Student: The target is a Cthe-2314-like HEPN domain-containing protein from Pseudomonas, possibly just one domain of it. Its site combines a methionine-rich helical patch with a strand and adjoining loop.

Target: MRRRWNLPALKEHIRTIEPDKNWLLSTVDSVSHSLFIYQYHKSLARDAFAAYHVEHDPDGIKMFAATMMMGGDDEFEDAKLASEANLIAAINITRNTFDILAQLVNALALPQPLAIDRCDFTKVRDKLQESTLKAEISRVSQLHWYRYLAGFSNTIKHRQLITHTPSQKHEEKTGRYLGGGAEVASFDYRDDKFTSYWVQEVLEGTVEMHNEIVSLGITLNEHCLTPALP

Starting minibinder: GLFKEGRKPAENNELAKFLEIVLEEFPEAREAAEKILKKRGLPLDFSGFSIQDVADLFQEVRAALGLPPDFKFYVV

This is the structural model for those sequences.
């Protein structure tokens, strides 16, 4: 059974807080709506080449020819762009949602809240007092996929795009087409060295990070709504 | 197989079928494949090729056409 973040209970707590309650209620709604936007982009990235295969290339021959020769027809190039654009969007919204959540942690859990302009996920981690909430934020900030998504997002924002390459799999014994999609190139970010991944693998990583966002939200509720027991 | 020693021919070589289709559609690729195979004393005929022989020929054809190395496909 998947645990749920009880947003109504958190909002009721926020309604007791002046003067910032309206801004914080909007911040809660932004986390919720960001999860919705994420699902839209994830679906489009996941389905870009699958839709192309179903509608235009059921045998994989056109994609094979496109990758062998000089690129593909207009529909192939549209699928390639949709795969890349929607993956970037899915990554960026996932990373940004951690910082939106950090605004809630900042306002609801820090003894001396940071300025809104100076608040992000790792800064609230560092400013929290020892607590289950701090321990969970610390754990998540060290996860491979958190570091990957942050590194990817910072690289494409400040340095360069990361190569997005159509690719195919064929069975060793028969050469049978097993499916295709795109790969995201390896990249380095600071001390991290990230291998290449299929788009599907990166998307699975974003799902894991959205599960962690929900888990952190549940922990935030417990922190705010469950006072210390005697 | 025929392209490199120590490889076994593949029955129902589906990768070869893909390559045959592409070579029929792209005369410049067909010409490159014929030249590559002629240097090895081979006809344009993949019936004795292993899967890896076809993959290797595919990469040599791409190189002969000056195509960029940024495309990948995998035999798994």
């Amino acid at each position: 059974m998947r645990r749920r973040w009880n947003l109504p209970a958190l909002k009721e707590h926020i309604r007791t807080i002046e003067p910032d309650k309206n801004w914080l209620l909007s911040t809660v709604d932004s986390v919720s709506h960001s999860l919705f936007i994420y699902q839209y982009h994830k679906s489009l990235a996941r389905d870009a080449f699958a839709a192309y295969h179903v509608e235009h290339d059921p045998d994989g021959i056109k994609m094979f020819a496109a990758t062998m020769m000089m690129g593909g027809d207009d529909e192939f190039e549209d699928a390639k762009l949709a795969s890349e654009a929607n993956l970037i969007a899915a990554i960026n919204i996932t990373r940004n949602t951690f910082d939106i959540l950090a605004q809630l942690v900042n306002a609801l859990a820090l003894p001396q809240p940071l300025a809104i302009d100076r608040c992000d996920f790792t800064k609230v981690r560092d400013k929290l007092q020892e607590s289950t909430l701090k321990a969970e934020i610390s754990r998540v900030s060290q996860l491979h996929w958190y570091r990957y998504l942050a590194g990817f997002s910072n690289t494409i924002k400040h340095r360069q795009l990361i190569t997005h390459t159509p690719s195919q799999k064929h069975e060793e014994k028969t050469g049978r087409y097993l499916g295709g999609g795109a790969e995201v190139a390896s990249f380095d970010y600071r001390d991290d060295k990230f291998t290449s991944y299929w788009v599907q693998e990166v998307l699975e990583g974003t799902v894991e990070m959205h599960n962690e966002i929900v888990s952190l939200g549940i922990t935030l509720n417990e922190h705010c709504l469950t006072p210390a027991l005697p | 197989g025929l392209f490199k020693e120590g490889r076994k021919p593949a029955e129902n070589n589906e990768l070869a079928k893909f390559l045959e289709i592409v070579l029929e559609e792209f005369p410049e690729a067909r010409e490159a494949a014929e030249k590559i195979l002629k240097k090895r004393g081979l006809p344009l005929d993949f019936s004795g090729f292993s899967i890896q022989d076809v993959a290797d020929l595919f990469q040599e054809v791409r190189a002969a056409l000056g195509l960029p190395p940024d495309f990948k496909f995998y035999v798994v």

Tutor: All structures and outcomes here are a model's predictions, so real binding may differ. Each round is compared with the reference, the best design so far.

Student: What do E14→V and I51→V do?

Tutor: Binder E14 makes a backbone hydrogen bond with target T174, and I51 rests against target T174 and G175. The pair ranks worse. The model cannot place this binder reliably, leaving the cause unclear.

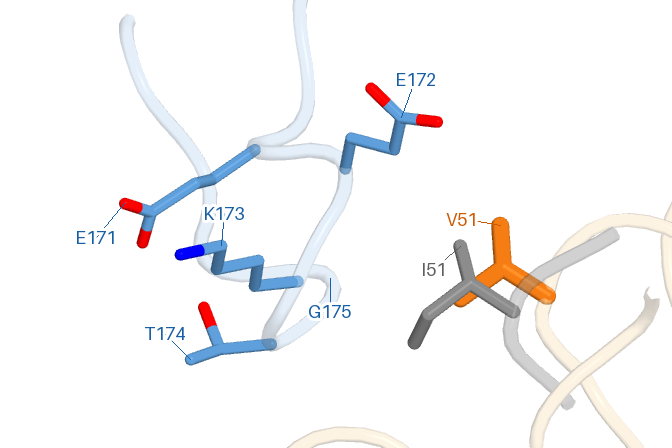
I51→V laid onto the reference pose near target T174 and G175, with the old side chain gray, the new orange and the target blue. These views use one predicted model apiece and draw its polar contacts as dashes; a bond that most other predictions lack is treated as absent in the text.

Student: And F73→I?

Tutor: F73, on the binder's strand, touches target H170. Predicted affinity rises sharply, making this the reference. I73 meets target F64 instead, while binder F26, A29 and L65 gain contact with target M68. The smaller, branched side chain probably lets the hydrophobic surfaces settle together.

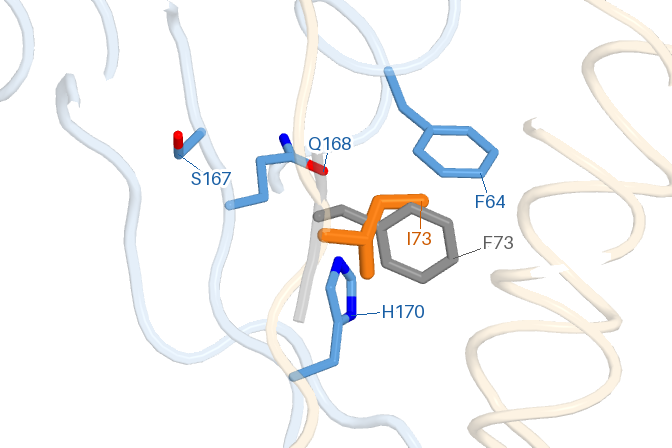
F73→I beside target F64 and H170.

Student: What about F58→W with R62→K?

Tutor: In the binder's third helix, F58 covers target F64 and M68, and R62 hydrogen-bonds to the target's T67 backbone. The pair is predicted to bind far worse. W58 keeps both partners, but K62 hardly reaches the target, perhaps because lysine is shorter. Either change could be responsible.

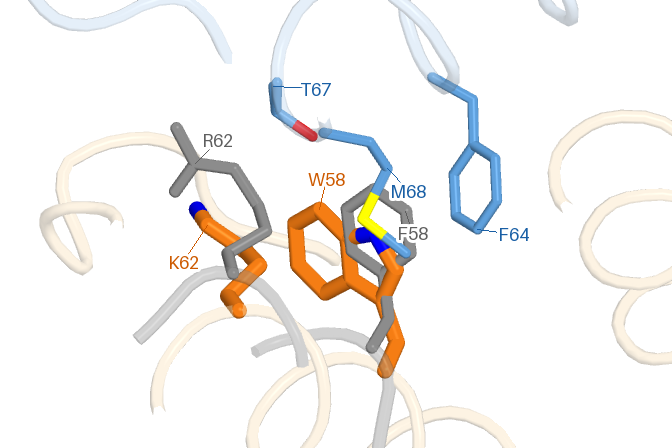
F58→W and R62→K with target F64, T67 and M68.

Student: How does R62→Y fare alone?

Tutor: Besides its hydrogen bond, R62 lies against target T67 and M68. Predicted affinity falls steeply. Tyrosine touches T67 without that bond, and binder V22 loses target A65 and M68, suggesting that the ring disturbs nearby packing.

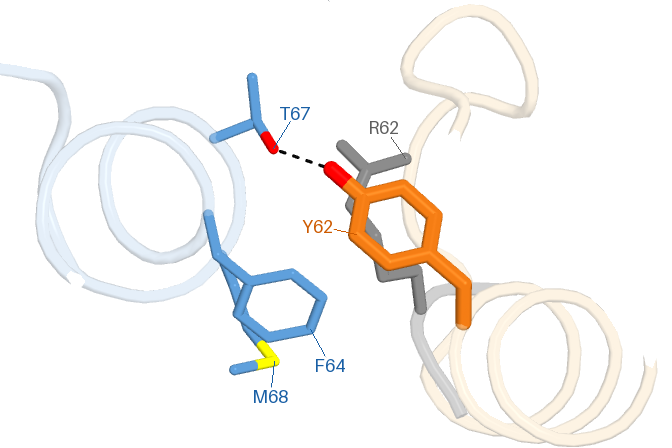
R62→Y near target F64, T67 and M68.

Student: What happens with F18→K?

Tutor: F18, in the binder's first helix, contacts target G60, I61, F64, H170 and Y177. Lysine is predicted to weaken binding. It keeps I61 and F64 and bonds to the target's D59 backbone, but a charge beside those hydrophobic residues is probably costly.

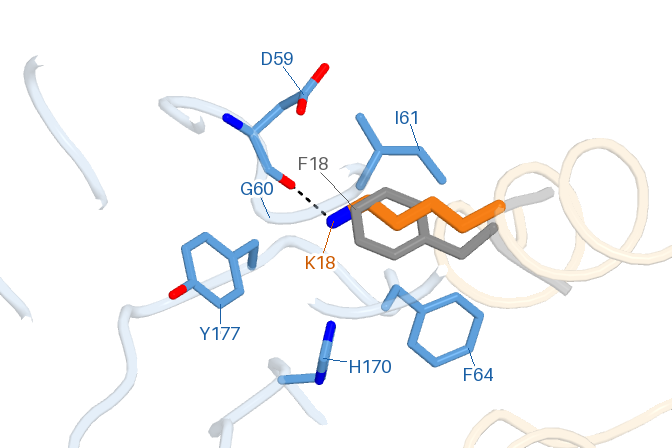
F18→K among target D59, I61 and F64.

Student: And R62→A?

Tutor: This removes the side chain reaching target T67 and M68, and it ranks far worse. Alanine makes no lasting contact. Since it adds no bulk, the loss likely reflects arginine's missing bond and packing.

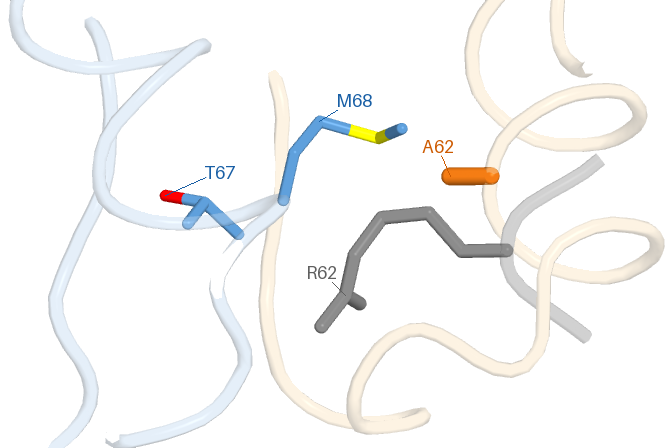
R62→A beside target T67 and M68.

Student: What about F18→Q?

Tutor: Again the ring against target I61, F64 and H170 goes. Predicted affinity hardly moves, and the reference stays. Glutamine makes the same contacts as lysine did, which points to charge as lysine's problem.

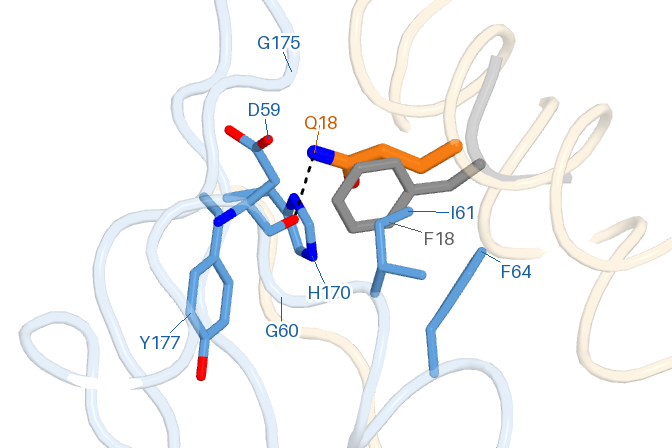
F18→Q with target D59, I61 and F64.

Student: How about N12→Q with I51→Y?

Tutor: Binder loop residue N12 only grazes target T174, while I51 sits against T174 and G175. The pair is predicted to be very damaging. No reliable bound arrangement emerges; tyrosine might crowd the target loop, but its effect is not isolated.

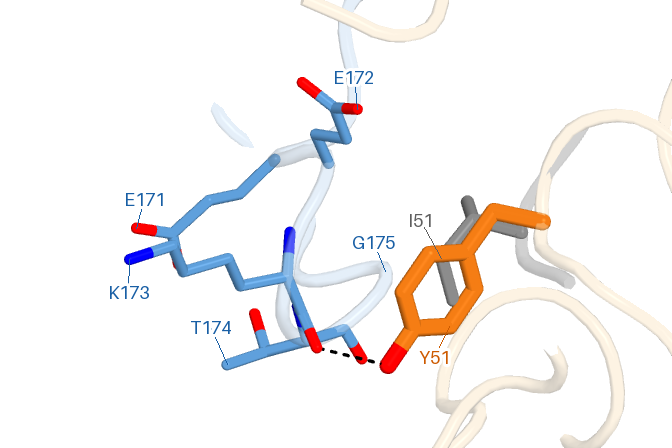
I51→Y beside target E171 through G175.

Student: And E14→H with V75→N?

Tutor: E14 lies along target T174, G175 and R176, and V75, on the binder's strand, touches target E172. This ranks far worse. Both positions keep their partners, and H14 adds a hydrogen bond to R176, but binder F26, A29 and L65 lose target M68. That distant loss may outweigh the new bond.

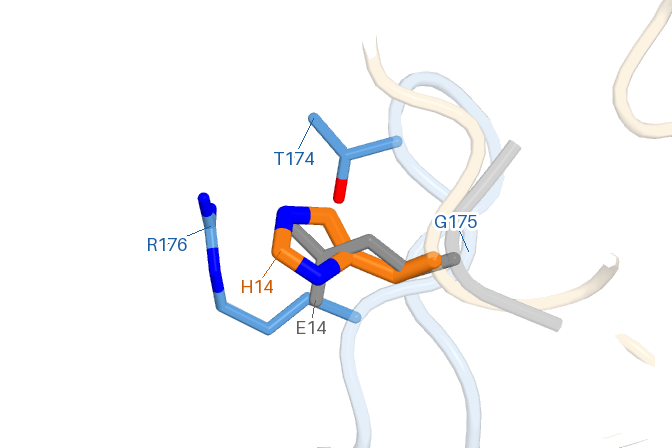
E14→H near target T174, G175 and R176.

Student: What does I21→V do?

Tutor: I21, in the binder's first helix, leans on target I61. The change is predicted to be tolerated, with no real gain, and is not kept. Valine still reaches I61, so the extra carbon seems dispensable.

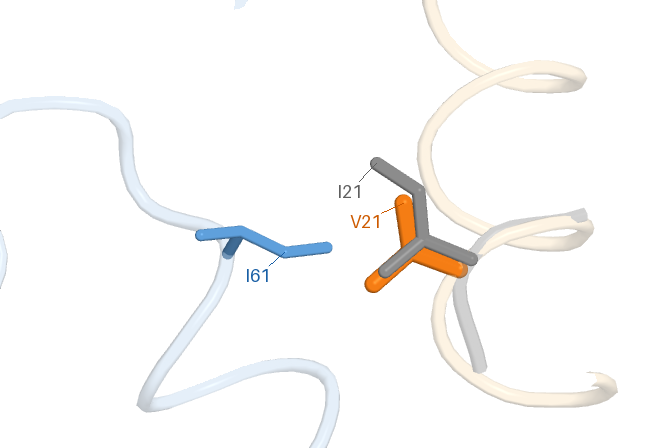
I21→V beside target I61.

Student: And V75→H?

Tutor: V75 rests on target E172. Histidine is predicted to weaken binding greatly. It still touches E172, but binder R62 and L65 lose target M68, and binder F71 loses target M63. Valine favors strands and may hold this segment in place better than histidine or asparagine.

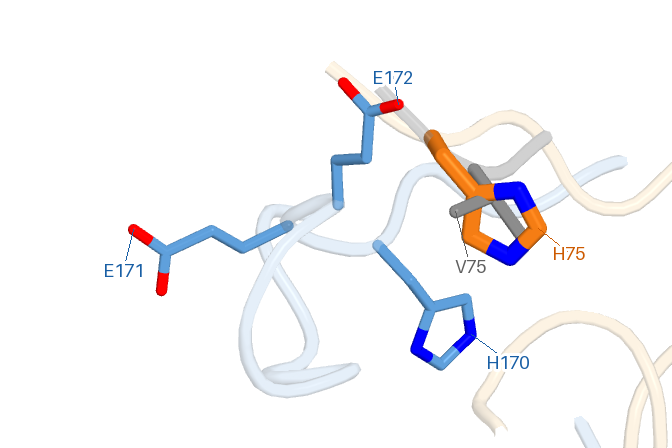
V75→H with target H170, E171 and E172.

Student: What about I51→T with L67→K?

Tutor: I51 meets target T174 and G175, and binder loop residue L67 meets target M68 and M70. Predicted affinity rises, and both changes enter the reference. T51 hydrogen-bonds to the backbone of target E171, E172 and G175, and K67 to that of target M69. A small hydroxyl-bearing residue plausibly suits the exposed backbone, though the credit cannot be divided.

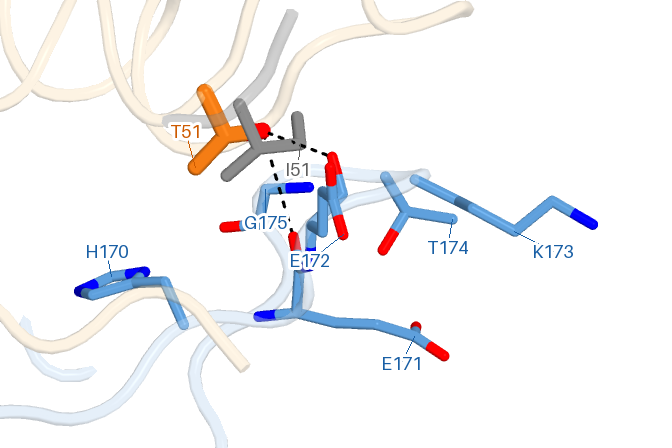
I51→T near target E171, E172 and G175.

Student: How do A10→D and K72→Y fare?

Tutor: Binder A10 brushes target E172 and K173. Binder K72 pairs with the target's strand and can form a salt bridge with its E183. The variant is predicted to bind worse. Y72 keeps the backbone bonds but cannot make that bridge, and D10 finds no steady partner. Both make the binder more negative near target glutamates, which may hurt.

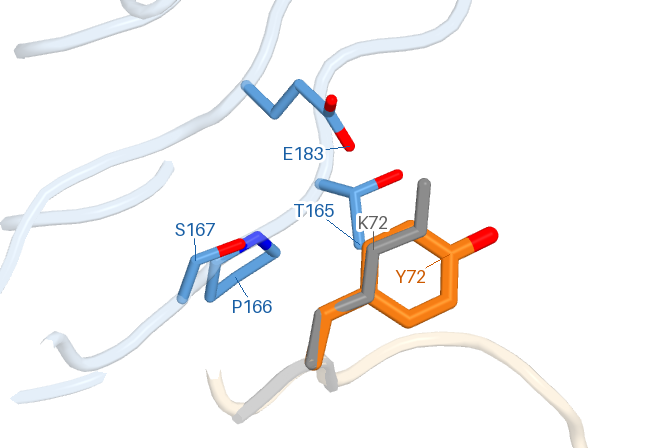
K72→Y with target T165, P166 and E183.

Student: And L15→F with Y74→N?

Tutor: Binder L15 touches target F64 and H170, while Y74 lies against target S167, K169, E183 and W198. The ranking is about level, so neither is kept. F15 retains both partners; N74 loses W198 but still bonds to E183 and the backbone of target Q168 and H170. Strand pairing may matter more than the ring.

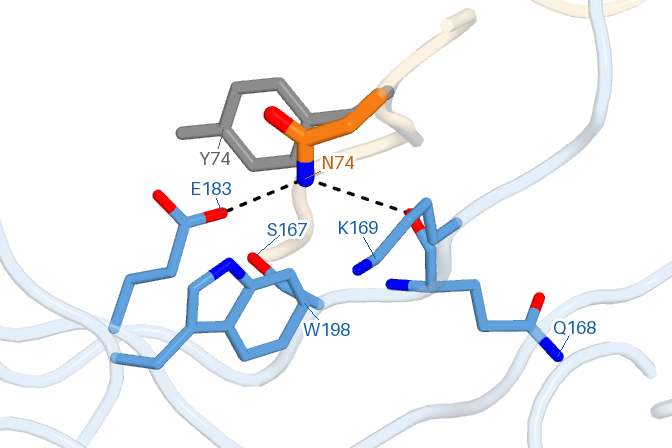
Y74→N beside target Q168, E183 and W198.

Student: What about F18→N with K67→L?

Tutor: F18 now contacts target D59, I61, F64 and H170, and K67 bonds to the target's M69 backbone. The pair is predicted to be advantageous and becomes the reference. N18 bonds to D59's backbone while keeping I61 and F64, and the restored L67 regains target M68 and M70. Either the neutral hydrogen bond or the hydrophobic packing could explain it.

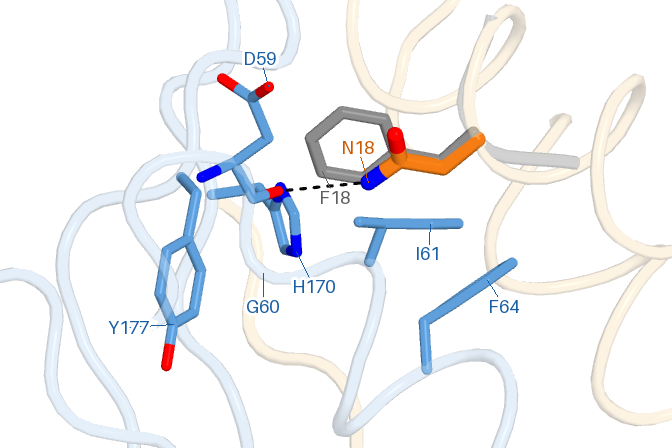
F18→N among target D59, I61 and F64.

Student: And E11→K with N18→L?

Tutor: Binder E11 bonds backbone to backbone with target K173, and N18 bonds to target D59. Predicted affinity is essentially unchanged, and the reference stands. K11 keeps its bond, which needs no particular side chain. L18 nestles against target D59, I61 and F64, perhaps trading a hydrogen bond for hydrophobic contact.

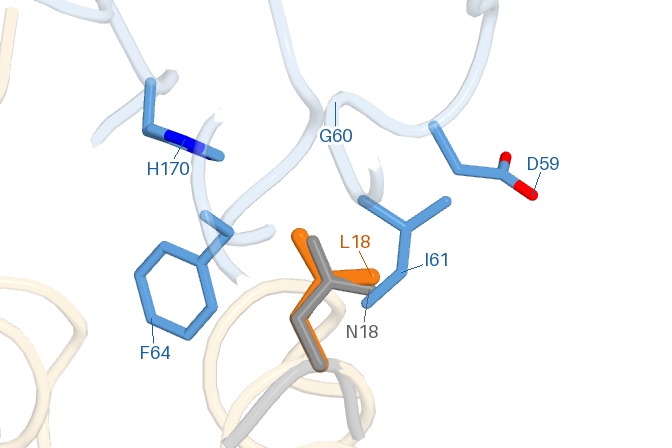
N18→L near target D59, I61 and F64.

Student: What do F58→D and R62→M do?

Tutor: F58 covers target F64 and M68, and R62 bonds to target T67. Predicted affinity falls a long way, with no dependable placement of the binder. A charge facing the hydrophobic patch and the loss of arginine's bond are both plausible causes.

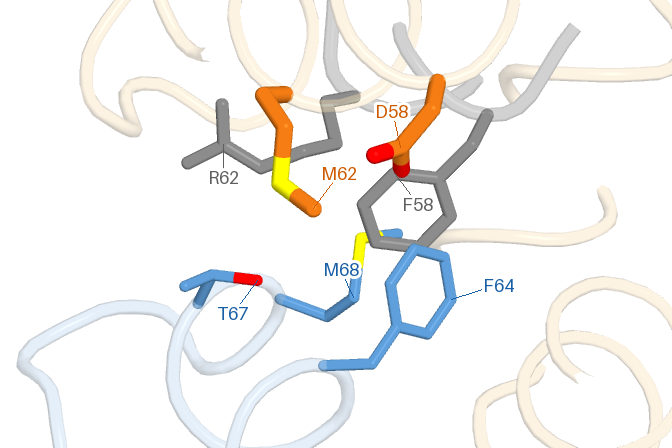
F58→D and R62→M with target F64, T67 and M68.

Student: Which design ranks best overall?

Tutor: The one carrying F18→N, I51→T and F73→I, which is predicted to bind far better than the start, with a confidently modelled interface.

Its sequence: GLFKEGRKPAENNELAKNLEIVLEEFPEAREAAEKILKKRGLPLDFSGFSTQDVADLFQEVRAALGLPPDFKIYVV

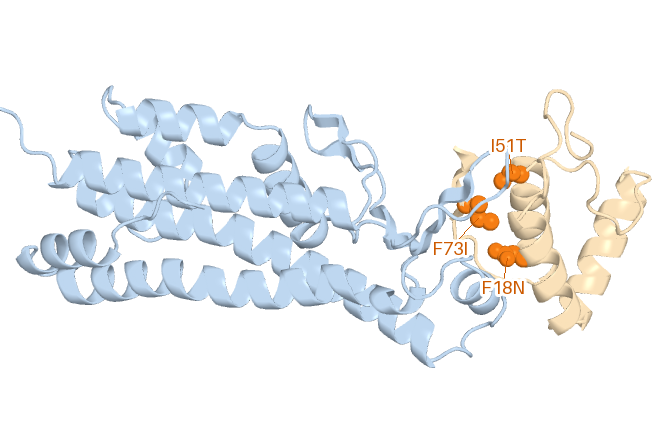
The final complex, target pale blue and binder pale orange, with side chains that differ from the start as orange spheres.

Student: So what does this target want from a binder?

Tutor: The predictions favor hydrophobic cover over target F64 and M68, from binder L15, V22, F26, F58, L67 and I73, with isoleucine clearly preferred to phenylalanine at 73. They favor arginine at binder 62, reaching the target's T67 backbone, and a binder strand from K72 to V76 paired with the target's, keeping valine at 75.

Threonine appears to suit binder 51, though that evidence comes from a paired change. Binder 18 accepts neutral side chains, polar or hydrophobic. The predictions discourage lysine there, histidine at 75 and replacing R62, and, less certainly, bulk at 51, charge at 58 and anything that loosens the packing around target M68.